Target, a DUF2154 domain-containing protein from Veillonella: MKNGVPEYDLEINQGDDFYRTIQFSMGDKPFDITDCTFRFGGRYNLSNKKLDFTGQVEVLDSHTIRLHIPNEVTGKLQANTDYKMPKKAYYDVQMIKDGYERRILQGVVNIYAGNAYKVAIDTK

Starting nanobody (VHH): QVQLVESGGALVQPGGSLRLSCAASGFTSPILAMRWYRQAPGKEREWVAGMNAGNGYTSYEDSVKGRFTISRDDARNTVYLQMNSLKPEDTAVYYCNVVSNDPYWGQGTQVTVSS

The site spans target strand residues T37–F40, T54, Q56, Q94, I96, Y100 and E101, with loop residues including K49–L51, G55, D98 and G99. Both chains are numbered sequentially, without an antibody scheme. All structures and binding outcomes here are computed, not measured.

Initially, binder R35 forms a salt bridge with target E101, while binder framework residues Y37 and W47 meet the target's D98–G99 loop. Each variant is built on and compared with the incumbent, the best design so far. Replacements always refer to the binder.

## Variant 1

P30→R/P103→Y is predicted to boost binding. In CDR1, proline had no stable contact, whereas arginine lies against target Q56. In CDR3, proline only grazed target R39; tyrosine packs against R39 and E101 and hydrogen-bonds to Q94. Both longer side chains reach more of the surface, though their contributions cannot be separated. The pair is kept.

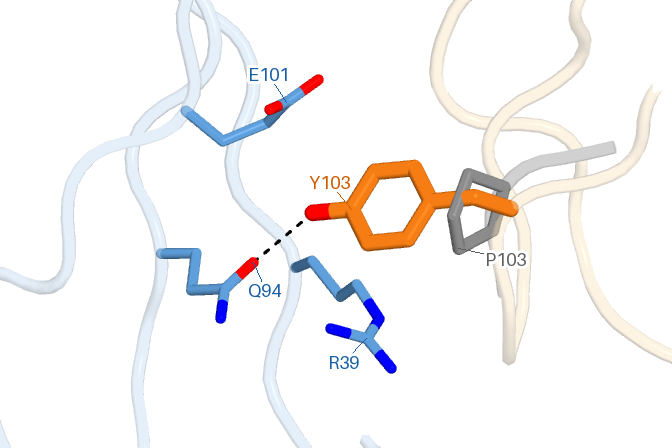
P103→Y beside target R39, Q94 and E101, with the old side chain gray, the new one orange and target residues blue. These views use one predicted model apiece and draw its polar contacts as dashes; the text counts only contacts that most of the models share.

## Variant 2

L32→I, in CDR1, boosts predicted binding and joins the incumbent. Leucine rested on target R39, and isoleucine covers T37 as well, perhaps because branching nearer the backbone suits this strand. Binder N101 also trades a backbone hydrogen bond to target R39 for one with the backbone of L51.

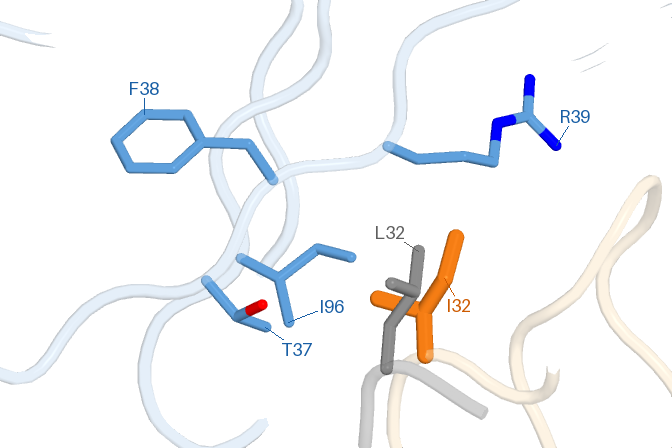
L32→I near target T37, F38, R39 and I96.

## Variant 3

With S29→H/N52→E, predicted binding diminishes sharply. Serine in CDR1 had brushed target T54, and asparagine in CDR2 lay against T37. The variant has no reliable placement on the target, so its contacts are unknown. Glutamate may be unwelcome near acidic target D35, but the histidine could also be responsible.

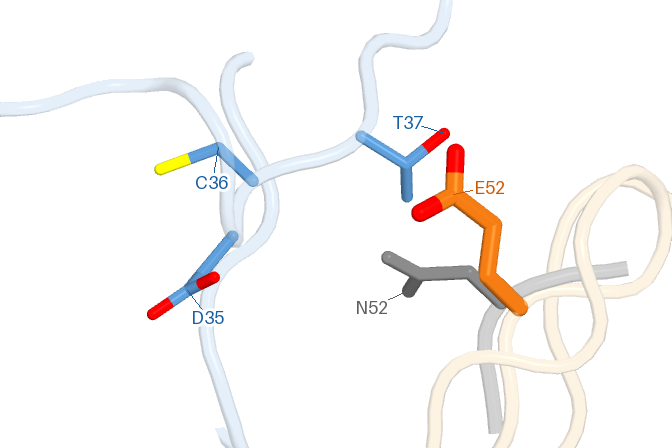
N52→E laid onto the incumbent's pose, near target D35, C36 and T37.

## Variant 4

I32→L/Y103→R is expected to diminish binding greatly. Leucine touches target R39 and I96 but gives up T37, and binder N101 loses its bond to target L51. Arginine retains the hydrogen bond to target Q94 and adds a salt bridge with E101, yet brings positive charge close to R39. That repulsion may add to the cost of undoing the previous gain.

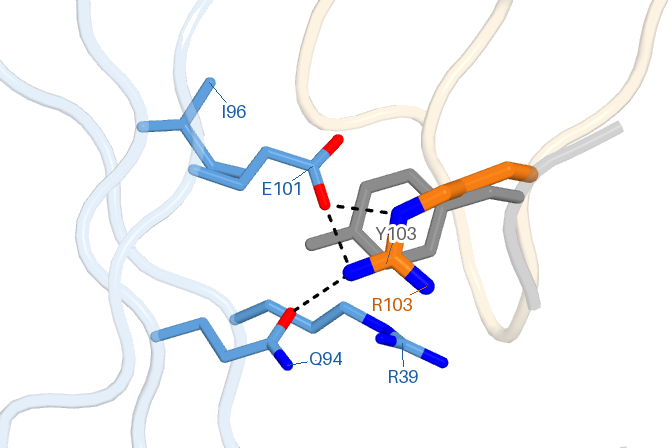
Y103→R among target R39, Q94, I96 and E101.

## Variant 5

A large drop in predicted binding follows R30→K/D102→K. The original arginine met target Q56, and the CDR3 aspartate lay against K49 and K50. No dependable pose emerges. Placing lysine beside two target lysines is a plausible cause, although it is not tested alone.

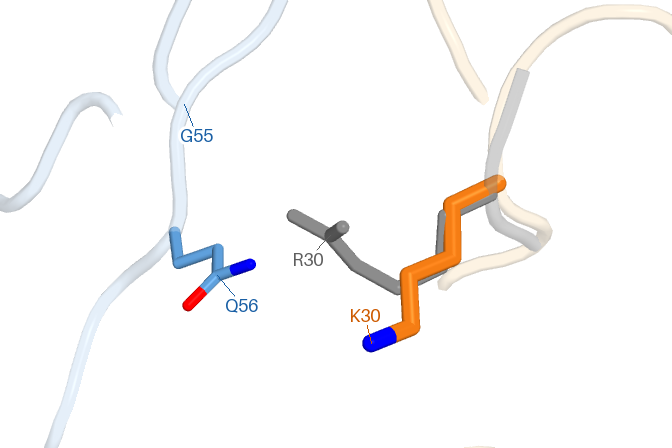
R30→K superposed on the incumbent's pose, near target G55 and Q56.

## Variant 6

N52→R/Y103→E is also predicted to diminish binding severely. The binder's position becomes uncertain. Arginine may be too long for asparagine's place against target T37, while glutamate removes the tyrosine ring and sets negative charge near target E101.

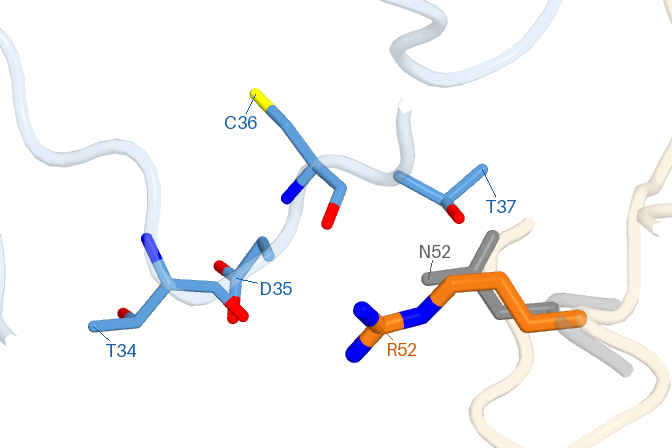
N52→R laid onto the incumbent's pose, beside target T34, D35, C36 and T37.

## Variant 7

The CDR3 pair N101→S/Y103→V greatly diminishes modelled binding. No convincing complex results. Asparagine bonded to target L51 through its backbone, which serine could in principle also do. Valine is short and nonpolar, and cannot reproduce tyrosine's hydrogen bond to target Q94, making it the likelier suspect.

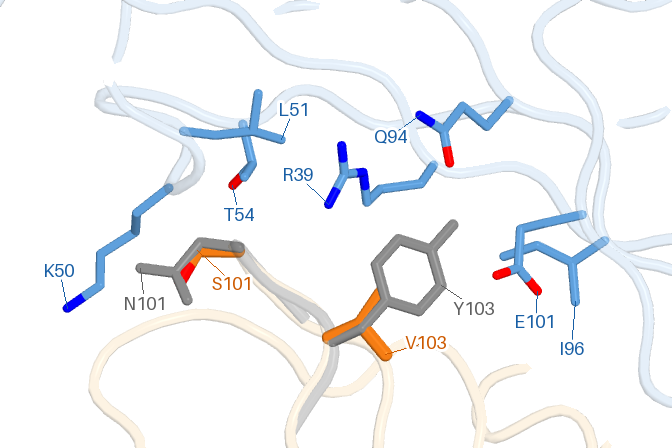
N101→S/Y103→V on the incumbent's pose, with target R39, K50, L51, T54, Q94, I96 and E101.

## Variant 8

A33→Q alone is enough to diminish predicted binding sharply. This CDR1 alanine made only light contact with target T37, yet glutamine leaves the binder without a settled pose. The position may have little room for a longer side chain.

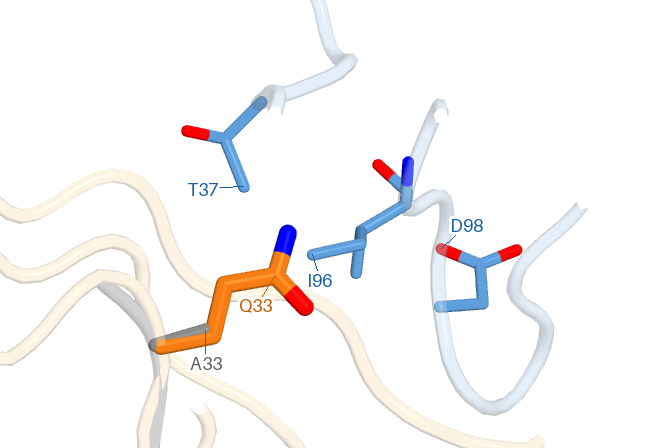
A33→Q superposed on the incumbent's pose, near target T37, I96 and D98.

## Variant 9

For S59→W/Y104→I, the prediction is greatly diminished binding. Tryptophan in CDR2 packs against target D98 but loses serine's hydrogen bond to it. In CDR3, isoleucine gives up tyrosine's marginal contact with target K50. Binder S100, N101 and Y103 gain hydrogen bonds to target R39, so the contacts only partly explain the decline; crowding the D98 carboxylate without a bonding partner may contribute.

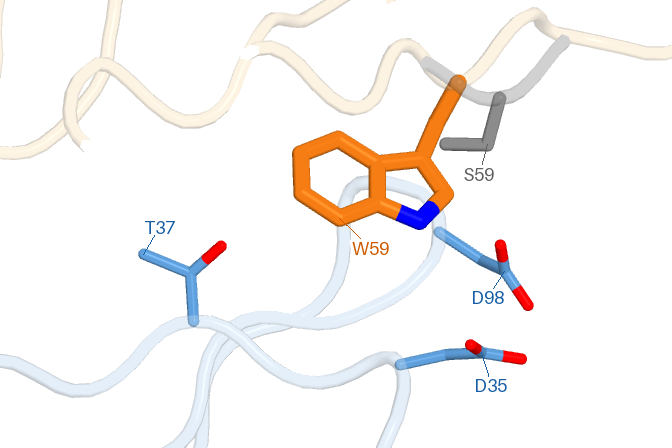
S59→W near target D35, T37 and D98.

## Variant 10

A33→S/V99→G is predicted to diminish binding substantially. Alanine had grazed target T37, and the CDR3 valine lightly touched R39 and I96. The variant cannot be placed reliably. Glycine removes a hydrophobic side chain and may loosen the loop, while serine adds polarity to a possibly tight spot.

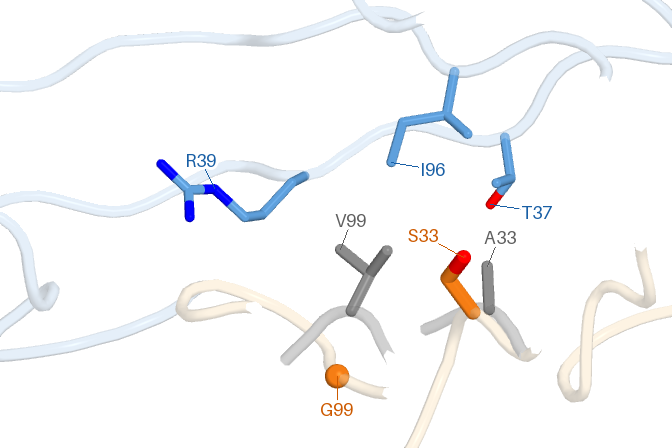
A33→S/V99→G laid onto the incumbent's pose, with target T37, R39 and I96.

## Variant 11

D102→E diminishes predicted binding, though less drastically. Aspartate lay against both target K49 and K50; glutamate forms a salt bridge with K50 but leaves K49. An exposed salt bridge often yields little, and the shorter acid may fit this loop better. Aspartate stays.

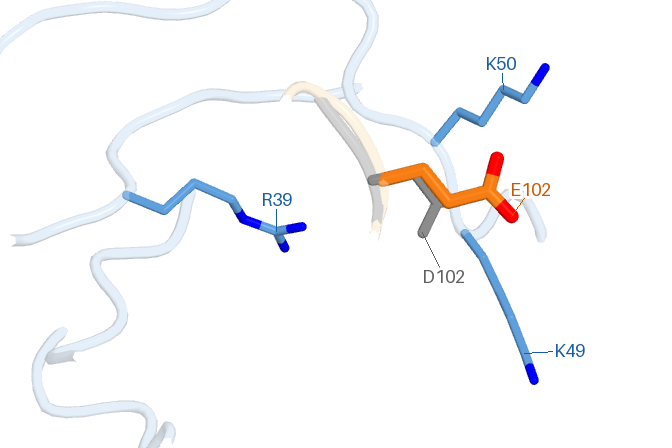
D102→E beside target R39, K49 and K50.

## Variant 12

Y57→S, in CDR2, is predicted to boost binding. Tyrosine packed against target D35, whereas serine makes no lasting contact. Binder N52, however, gains a hydrogen bond to target T37, suggesting that removing the ring lets the loop settle more favorably. This variant becomes the incumbent.

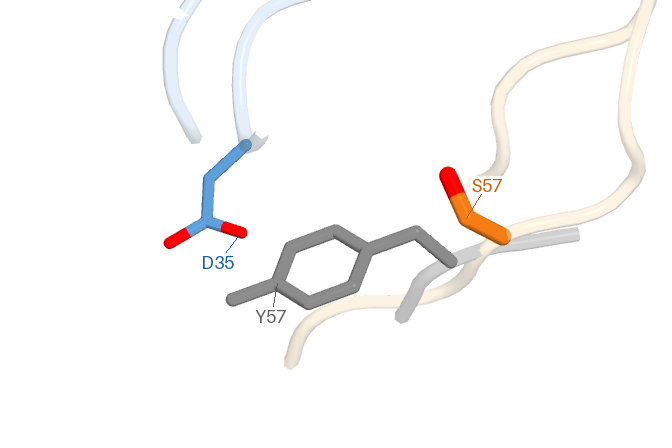
Y57→S near target D35.

## Variant 13

Predicted binding diminishes steeply with S100→Y/Y103→H. The CDR3 serine only skimmed target R39, while tyrosine 103 bonded to Q94 and lay against E101. With no trustworthy pose, either added bulk at 100 or the shorter ring at 103 could be responsible.

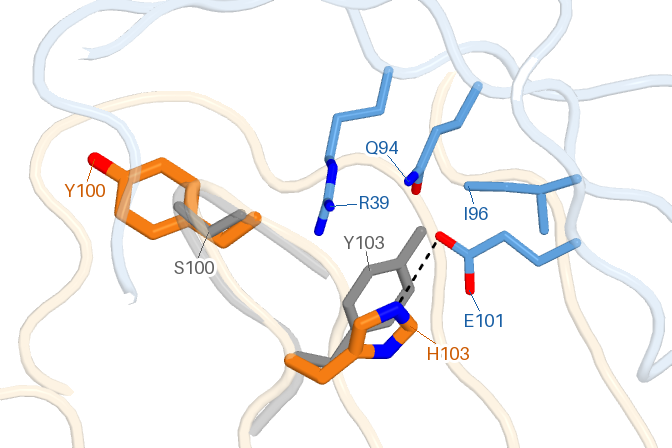
S100→Y/Y103→H with target R39, Q94, I96 and E101.

## Variant 14

R35→N/S59→G is expected to diminish binding heavily. The CDR1 arginine supplied the salt bridge to target E101 and a hydrogen bond to the D98 backbone, and serine also bonded to D98. Short, neutral asparagine and glycine are poorly equipped to hold this acidic patch, which may explain why no clear pose remains.

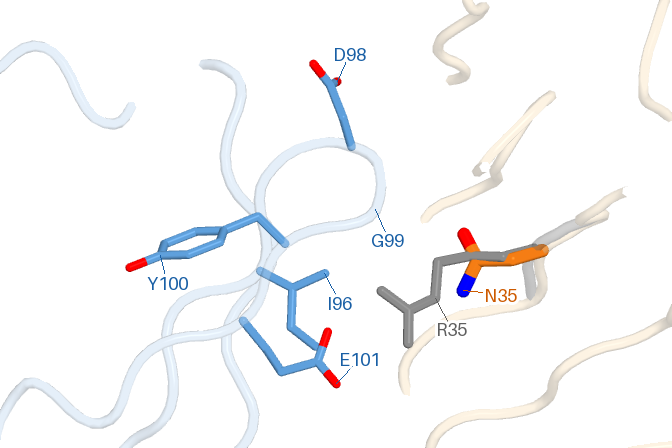
R35→N on the incumbent's pose, near target I96, D98, G99, Y100 and E101.

## Variant 15

R35→F/Y103→F brings another large predicted loss of binding. The complex is again poorly defined. Phenylalanine at 35 cannot form the salt bridge to target E101, and at 103 it keeps the ring but lacks the hydroxyl for bonding to Q94. Either omission could matter.

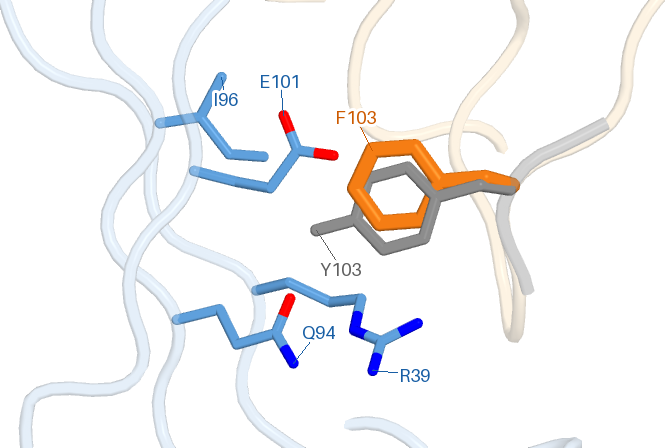
Y103→F superposed on the incumbent's pose, among target R39, Q94, I96 and E101.

## Variant 16

Y103→H on its own greatly diminishes computed binding. It too yields no reliable pose, so this replacement could by itself account for variant 13. Histidine is aromatic and polar, but probably too short to rest on target E101 while reaching Q94.

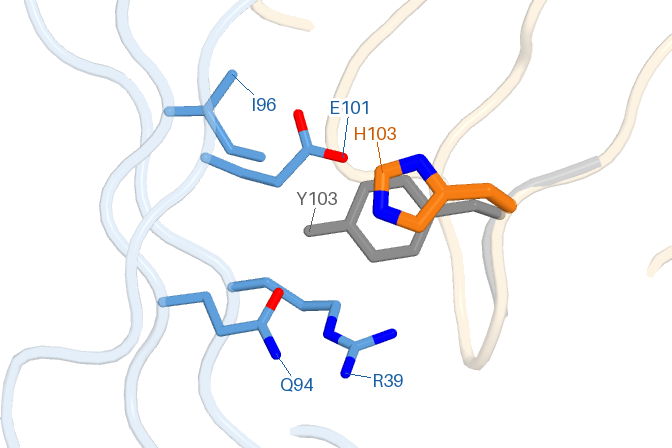
Y103→H laid onto the incumbent's pose, with target R39, Q94, I96 and E101.

## Variant 17

R30→I/I32→Y is predicted to boost binding. In the incumbent, R30 bonded to the backbone of target G55 and I32 rested on R39. Isoleucine at 30 now lies along target T54, G55 and Q56. Tyrosine at 32 packs against target F38, R39 and T54 and hydrogen-bonds to the F40 and G55 backbones. It appears to link two neighboring strands, although the credit cannot be divided between the replacements. Both are kept.

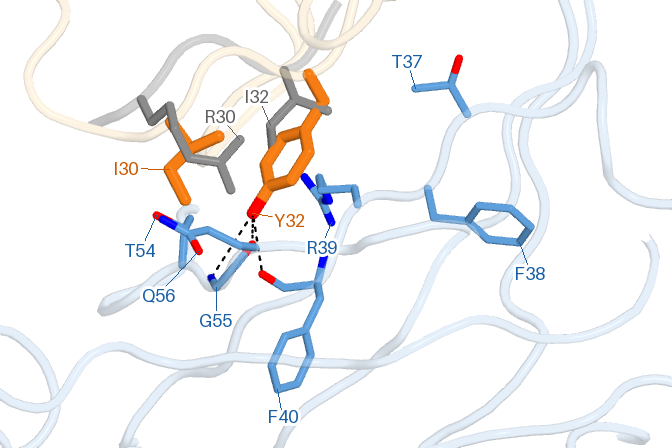
R30→I/I32→Y with target T37, F38, R39, F40, T54, G55 and Q56.

## Final design

Variant 17 is the best overall. It differs from the start by P30→I/L32→Y/Y57→S/P103→Y, has a confidently modelled interface and is predicted to bind far better.

Final sequence: QVQLVESGGALVQPGGSLRLSCAASGFTSIIYAMRWYRQAPGKEREWVAGMNAGNGSTSYEDSVKGRFTISRDDARNTVYLQMNSLKPEDTAVYYCNVVSNDYYWGQGTQVTVSS

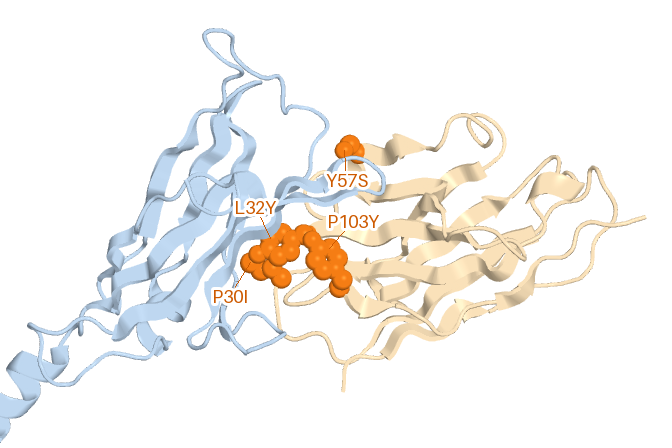
The final complex, with the target pale blue, the binder pale orange and side chains that differ from the start as orange spheres.

## What the predictions favor

Along target F38–F40 and T54–Q56, the predictions favor a hydrophobic side chain at binder 30 paired with tyrosine at 32, which both packs and bonds to the backbone. The acidic patch at target D98 and E101 suits a long cation at binder 35 and a small hydrogen-bond donor at 59, supported by framework Y37 and W47. Binder 103 favors tyrosine, reaching target Q94 across E101; every variant that replaces it fares much worse, though only histidine is tested alone.

Near target D35 and T37, modest side chains are preferred: alanine at binder 33, asparagine at 52 and serine at 57. In CDR3, V99 covers target I96, the backbones of S100 and N101 bond to target R39 and L51, and aspartate outperforms glutamate beside target K50.

The results argue against bulk at binder 33 and, less directly, against like charges near target R39, K49, K50 or E101 and the loss of polar partners for D98, Q94 and E101. An added salt bridge or hydrogen bond does not by itself ensure better predicted binding.